# Reading a minibinder interface on sigma-70

The starting design is a three-helix minibinder of 66 residues, with its second helix lying along a largely hydrophobic surface of the target, RNA polymerase subunit sigma-70 from unclassified Chloroflexota.

Target: MLTARELTAERRLIEASQRDPRRFAQLYERYFDRVYALALARTGDRTAAEDVTADTFRQAFQNLSHFQWRGVPFSSWLFRIAANAATDLLKRSTRETALNELPDVISNSWQEAFLEVEERVQLFEQVKRLPGDQLQVIVMRFSQERSIREIAQAMGRSEGAVKQLQFRALHRLRAWIGESYE

Starting design: MLKEIFENLDPNDIELLDAAEQIKKTKNPKKKRLFRLLFGMFIKAFVEDPAKRKFFYKIGYKLLKQ

This is the structural model for those sequences.
């Protein structure tokens, strides 16, 4: 049973983590062993337990803003996520063992599986409208599969400059999507 | 490996987690698919650690299925 002082300290950490995602690491450290033990008990397999643990903390991080102090301890909320993740994994495990590997090849298949032709065309049209150096970086990086070093050599720029052009290009595309399709 | 990811979050990792939340919150299907495409590009651009890449691609895959 947590004391009133301990509950207050945990509440402050959770509220800080809601404001600053870097604070989440402290919650992860505090609960990792317990989540892993629950995951291992449910799945009976270390690889599955690692996957459940990863999914648990990913979901917890993504949903922390929705956590409310209504008499539900954070640990109870977190362990419910872990139990659900274990159940979901066990229902899928025999079919998806090969698909849970995410090498570069699977990553490309993932992109293709989730992309509609229309969205590819629309994104490409916006890439064409990027400022010239930003356009060159995006095409070389993503269509031609060149490294930052190779792009820098081809453009006569530093690697730092290429990274900055890539950053600006990607954020310009993000802004365009955010302003479109409301 | 997962412990390492959350202990070593940098500004790019945090931005990717924010982008994943943006995909989750987006209701328009076309806009959601565009954000998912860009999310994959962000991962390729900003994440060099193979373990971190696998983690973020797994997030993107689960969000796209919703």
């Amino acid at each position: 049973m947590l004391t009133a002082r301990e509950l207050t300290a945990e509440r402050r950490l959770i509220e800080a983590s809601q404001r600053d995602p870097r604070r989440f690491a402290q919650l992860y450290e505090r609960y990792f062993d317990r989540v892993y033990a629950l995951a291992l008990a449910r799945t009976g397999d270390r690889t599955a337990a690692e996957d459940v643990t990863a999914d648990t903390f990913r979901q917890a991080f993504q949903n922390l803003s929705h956590f409310q102090w209504r008499g539900v301890p954070f640990s109870s909320w977190l362990f419910r996520i872990a139990a659900n993740a274990a159940t979901d994994l066990l229902k899928r495990s025999t079919r998806e063992t090969a698909l849970n590997e995410l090498p570069d090849v699977i990553s490309n298949s993932w992109q293709e599986a989730f992309l509609e032709v229309e969205e590819r065309v629309q994104l490409f049209e916006q890439v064409k409208r990027l400022p010239g150096d930003q356009l060159q970086v995006i095409v070389m990086r993503f269509s031609q599969e060149r490294s930052i070093r190779e792009i820098a050599q081809a453009m006569g720029r530093s690697e730092g400059a290429v990274k900055q052009l890539q950053f600006r290009a990607l954020h310009r595309l993000r802004a365009w999507i955010g302003e479109s399709y409301e | 490996m997962l412990k390492e990811i959350f202990e070593n979050l940098d500004p790019n990792d945090i931005e990717l987690l924010d982008a994943a939340e943006q995909i989750k919150k987006t209701k328009n299907p076309k806009k959601k698919r565009l954000f998912r495409l860009l999310f994959g590009m962000f991962i390729k651009a900003f994440v060099e650690d193979p373990a971190k890449r696998k983690f973020f691609y797994k997030i993107g895959y689960k969000l796209l299925k919703q």

Binder helix 2 sets Leu34, Leu37, Leu38, Met41 and Phe42 against a surface that includes target Leu123, Leu170 and Ile177. Helix 1 meets target His171 and Arg174, while helix 3 reaches target Trp110 and Phe114.

All structures and outcomes come from comparing computed interfaces, and none is measured. Each step makes substitutions in the working design, the best binder so far.

## Lys24Tyr and Lys58His

Problem: What happens when aromatic rings replace lysines in helices 1 and 3?

Solution: Predicted affinity decreases sharply, so the starting design stays. Lys24 has no steady partner, but Lys58 forms a salt bridge with target Asp51, which a mostly neutral histidine would struggle to maintain. The variant cannot be placed reliably, leaving the cause uncertain.

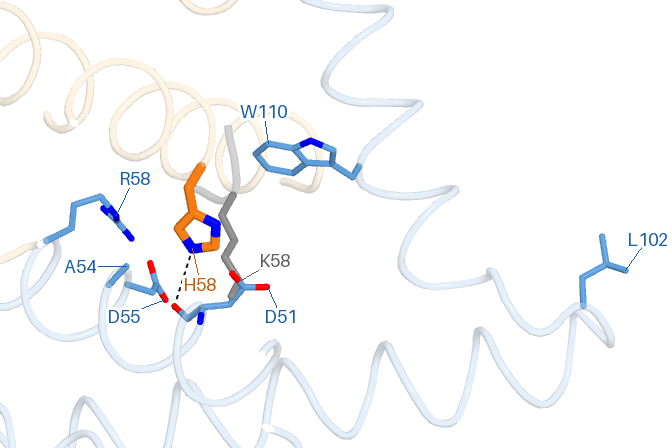
Lys58His near target Asp51 and Asp55, with the old side chain gray, the new one orange and target residues blue. Throughout, dashed lines are the polar contacts of just the one model drawn; some don't hold up in repeat predictions, and the text doesn't count them.

## Gln22Glu and Tyr61Phe

Problem: Does it matter if helix 1 gains a charge and helix 3 loses a hydroxyl?

Solution: The pair is predicted to be tolerated, with essentially no change, and is not kept. The hydrogen bond from position 22 to target Arg174 becomes a salt bridge. The ring at 61 leaves target Trp110 and Phe114 for Leu102 and Ile106. These may be even trades or effects that cancel.

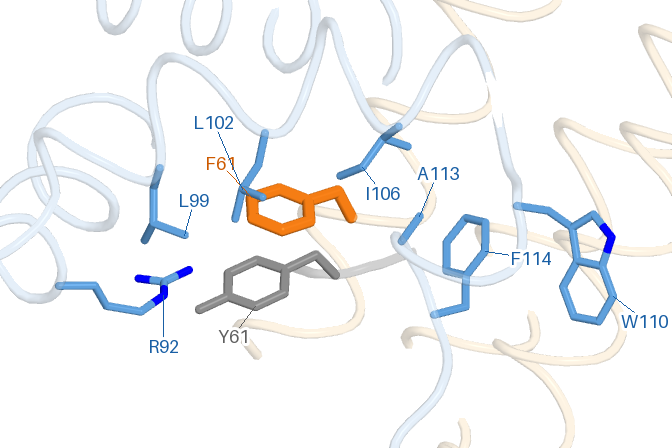
Tyr61Phe among target Leu102, Ile106, Trp110 and Phe114.

## Arg36Leu and Lys62Trp

Problem: How do hydrophobic replacements for positive residues in helices 2 and 3 fare?

Solution: Predicted affinity increases, and both enter the working design. Where the old side chains only graze the target, Leu36 rests against target Trp110 and Trp62 against target Asp55. Closer packing plausibly helps, though neither substitution can be credited alone.

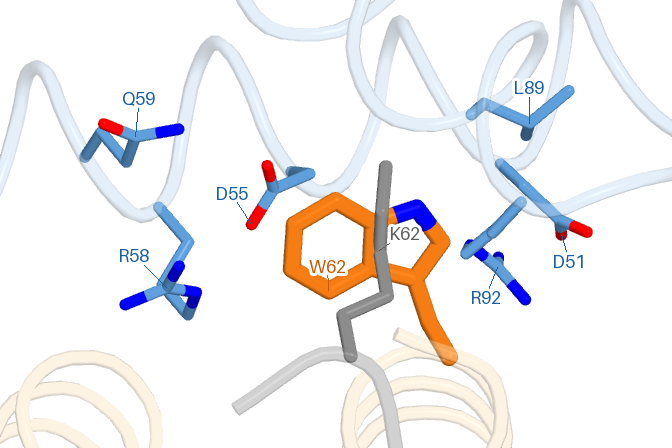
Lys62Trp near target Asp55, Arg58 and Gln59.

## Lys30Arg and Leu38Phe

Problem: What follows from enlarging two side chains in helix 2?

Solution: The pair is predicted to be severely damaging and is discarded. Position 30 exchanges target Gln122 for Tyr181 and a salt bridge to Glu118. Position 38 keeps target Arg174 but moves from Leu173 to Leu170, while binder Leu34 loses target Leu123. The ring may disturb how the helix sits.

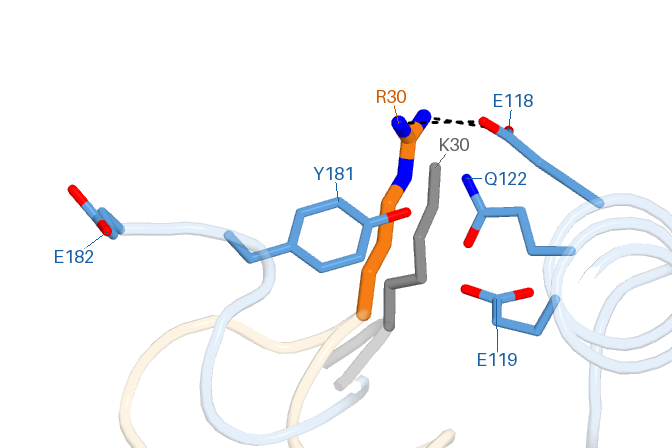
Lys30Arg near target Glu118, Gln122 and Tyr181.

## Leu2Met and Phe55Glu

Problem: What is the effect of methionine near the N terminus and an acid in helix 3?

Solution: Together they are predicted to be advantageous, and both are carried forward. Leu2 touches target Tyr28 and Ala54, and Phe55 also touches that alanine, yet neither replacement has a steady partner. The binder shifts, and its Leu38 gains target Ile177. The local contacts do not explain the improvement.

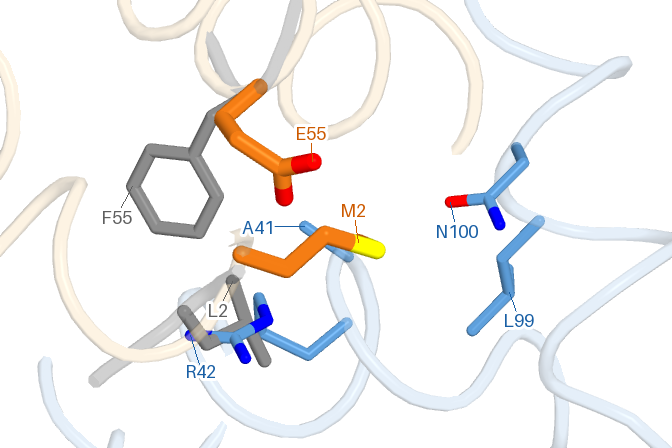
Leu2Met and Phe55Glu, with the old binder overlaid on the new pose, and target Ala41, Arg42, Leu99 and Asn100.

## Glu15Ile and Asp18Gln

Problem: How does helix 1 respond to losing two negative charges?

Solution: Predicted affinity decreases greatly, and neither substitution stays. Asp18 has no steady contact here, but Glu15 hydrogen-bonds to target His171 and pairs with Arg174. Isoleucine can do neither, which may explain why no dependable binding arrangement emerges.

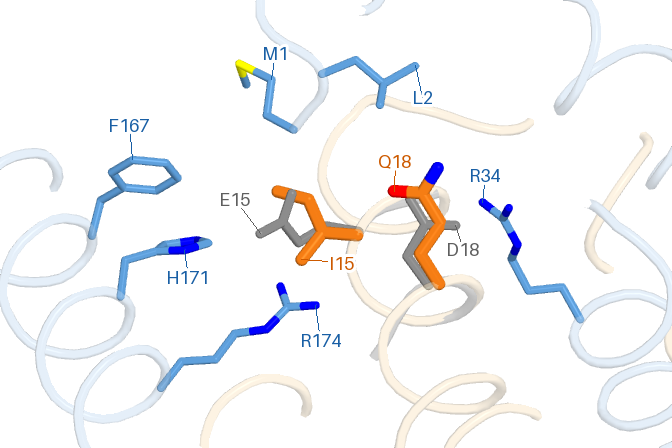
Glu15Ile and Asp18Gln overlaid on the earlier pose, near target His171 and Arg174.

## Glu15Asp

Problem: What if position 15 keeps its charge on a shorter side chain?

Solution: This alone is predicted to be severely damaging, so Glu15 remains. The variant's placement is uncertain. Aspartate is one methylene shorter, suggesting that engaging target His171 and Arg174 takes reach as well as charge.

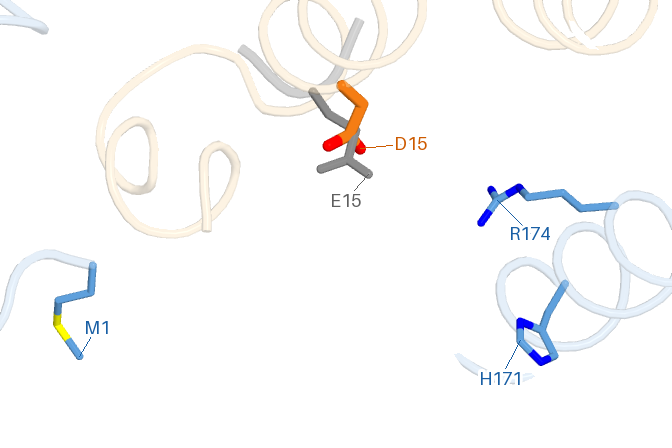
Glu15Asp beside target Met1, His171 and Arg174.

## Ala19Phe

Problem: What does a large ring do in place of a methyl group in helix 1?

Solution: Predicted affinity increases, and Phe19 joins the working design. Alanine scarcely reaches target Arg174, whereas phenylalanine lies against it, and binder Phe42 regains contact with it too. Aromatic rings suit arginine's flat, charged end and aliphatic stem, a likely source of the gain.

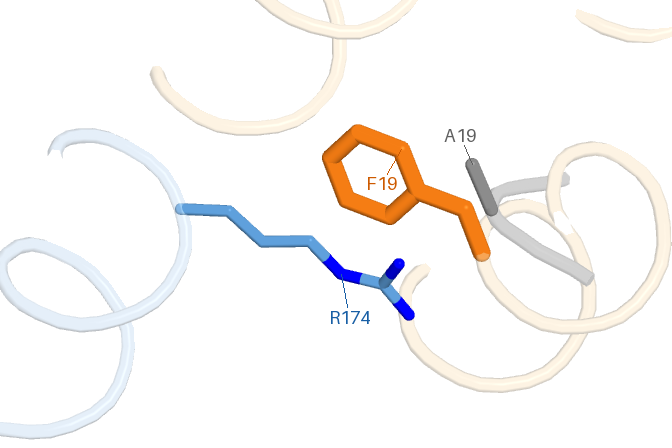
Ala19Phe beside target Arg174.

## Arg33Val and Leu38Pro

Problem: How does helix 2 fare with valine and proline?

Solution: A large decrease in predicted affinity rules the pair out, and no trustworthy pose appears. Valine cannot reproduce Arg33's salt bridge to target Glu119. Proline replaces a leucine nestled against target Leu173 and Arg174 and, lacking a backbone NH, may also distort the helix.

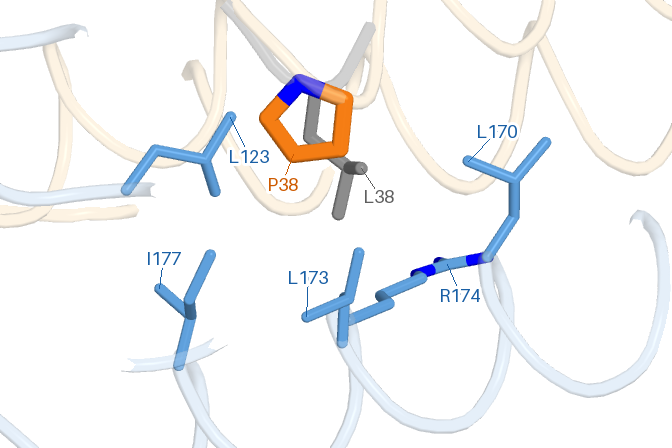
Leu38Pro overlaid on the earlier pose, near target Leu173, Arg174 and Ile177.

## Gln22Glu and Leu34Tyr

Problem: What happens when glutamate at 22 comes with tyrosine in helix 2?

Solution: The combination is predicted to be damaging and is dropped. Glu22 again pairs with target Arg174. Tyr34 adds a hydrogen bond to target Gln122, but both this position and binder Met41 lose target Leu123. Since step 2 tolerates Gln22Glu in another pairing, tyrosine is the likelier cause.

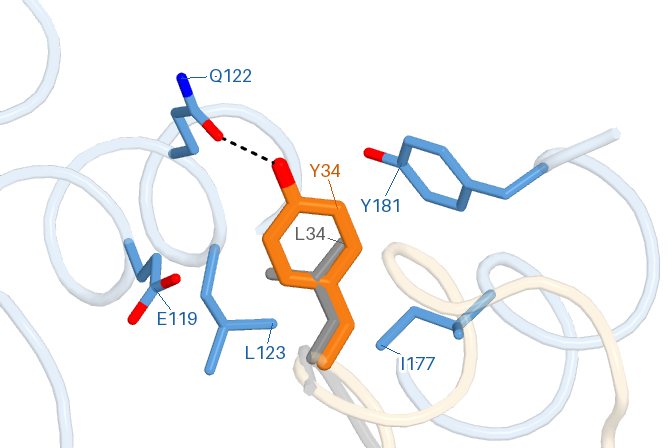
Leu34Tyr among target Gln122, Leu123, Ile177 and Tyr181.

## Leu37Met and Lys44Tyr

Problem: What comes of adding a flexible side chain and removing a charge in helix 2?

Solution: Predicted affinity decreases, leaving the working design unchanged. Met37 keeps leucine's partners and adds target Glu119. Tyr44 retains target Arg141 and Phe142 while removing a positive charge near that arginine. These contacts look harmless and do not account for the loss.

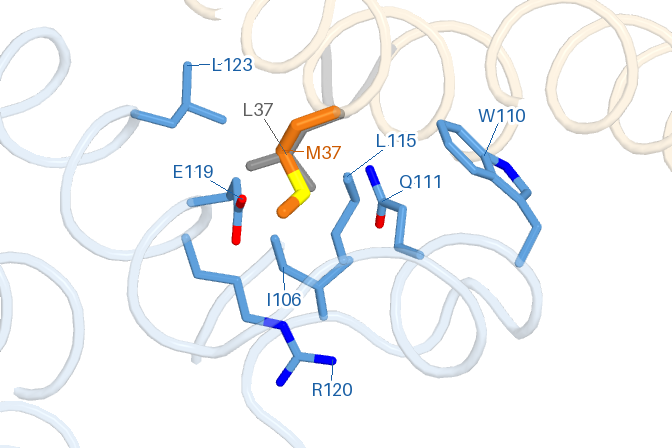
Leu37Met among target Leu115, Glu119, Arg120 and Leu123.

## Arg33Lys and Ala45Val

Problem: How do two conservative substitutions in helix 2 perform?

Solution: They are predicted to be damaging and are set aside. Lys33 lacks arginine's salt bridge to target Glu119. Val45 reaches beyond target Gln166 to Phe142, Phe167 and Leu170, but binder Phe46 loses that leucine. Either the missing bridge or crowding could be responsible.

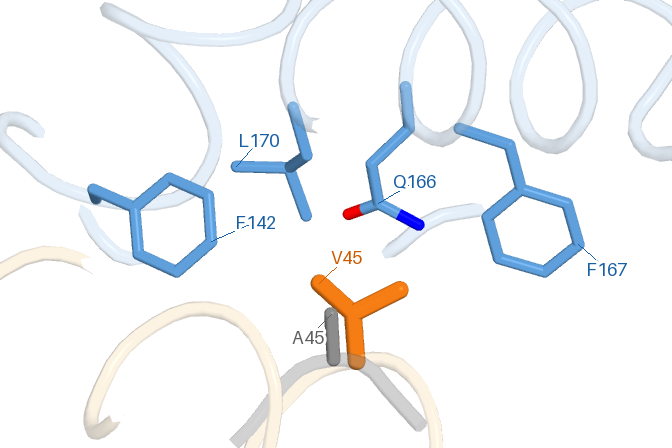
Ala45Val among target Phe142, Gln166, Phe167 and Leu170.

## Phe42Leu and Lys44Gln

Problem: What if helix 2 gives up a ring and a positive charge?

Solution: Predicted affinity decreases steeply, and neither is kept. Phe42 spans target Leu170, His171 and Arg174, while Leu42 reaches only the first. Gln44 retains target Phe142 but leaves Arg141. Lost packing probably outweighs any relief from charge repulsion.

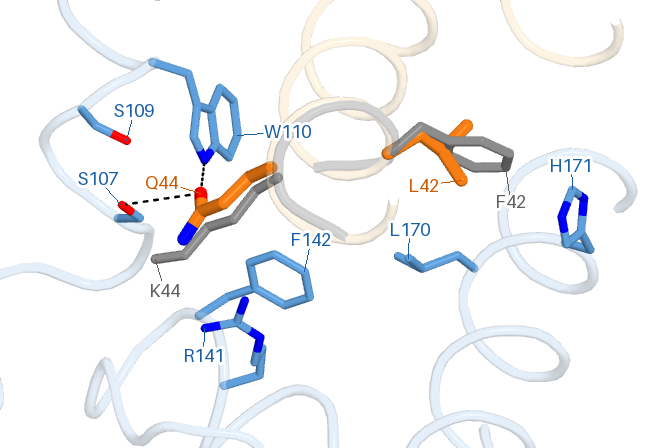
Phe42Leu and Lys44Gln with target Arg141, Phe142, Leu170 and His171.

## Leu34Ile and Leu38Phe

Problem: Does shape matter when two helix 2 positions stay hydrophobic?

Solution: The pair is predicted to be highly damaging, so both leucines stay. Leu34 fits among target Gln122, Leu123, Ile177 and Tyr181, and Leu38 against target Leu173 and Arg174. The variant has no reliable pose to compare. Leu38Phe also features in step 4's large loss, making it a suspect, although it is never isolated.

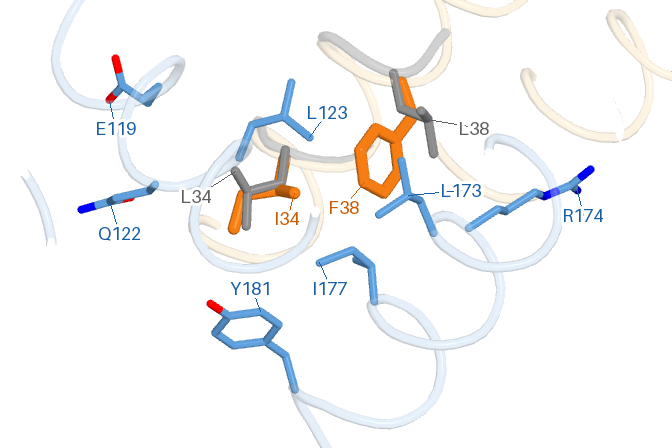
Leu34Ile and Leu38Phe near target Leu123, Leu173, Arg174 and Ile177.

## Leu34Phe and Tyr57Trp

Problem: What do bulkier, aromatic residues do in helices 2 and 3?

Solution: Predicted affinity decreases, and the pair is not adopted. Phe34 keeps leucine's partners and Trp57 still meets target Trp110, but binder Met41 loses target Leu123. As with Tyr34, extra bulk may unsettle neighbouring packing, though the evidence is thin.

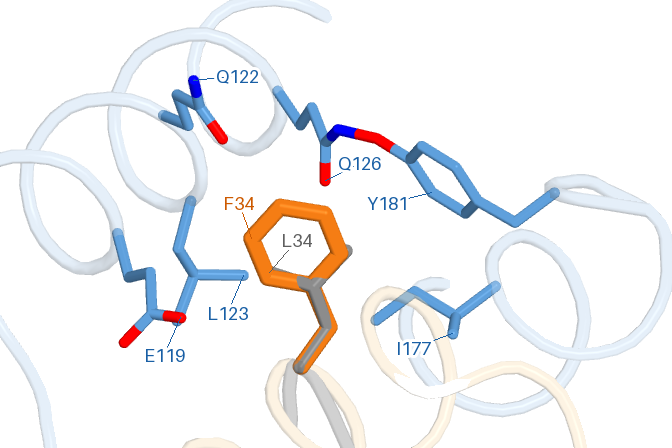
Leu34Phe, with the old binder overlaid on the new pose, near target Gln122, Leu123, Ile177 and Tyr181.

## What this target wants

The best design comes from step 8 and carries Leu2Met, Ala19Phe, Arg36Leu, Phe55Glu and Lys62Trp. Its interface is confidently modelled, and its predicted affinity is far above that of the start.

Final design: MMKEIFENLDPNDIELLDFAEQIKKTKNPKKKRLFLLLFGMFIKAFVEDPAKRKEFYKIGYWLLKQ

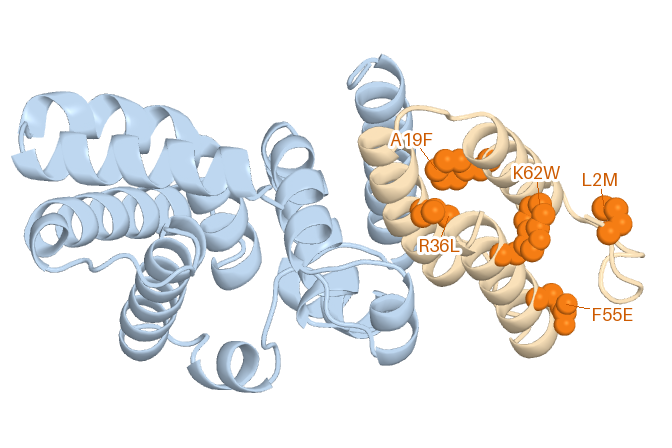
The final complex, with the target pale blue, the binder pale orange and side chains that differ from the start as orange spheres.

The predictions favor a closely fitted hydrophobic face on binder helix 2: leucines at 34, 37 and 38, methionine at 41, an aromatic ring at 42 and a small residue at 45, flanked by Arg33 pairing with target Glu119. On helix 1, they favor a full-length glutamate at 15 for target His171 and Arg174, and phenylalanine at 19 against that same arginine.

They disfavor shortening Glu15 and, on the less direct evidence of paired substitutions, rings at 34 or 38, proline within helix 2 and a smaller residue at 42. An added contact is best judged alongside what its neighbours lose.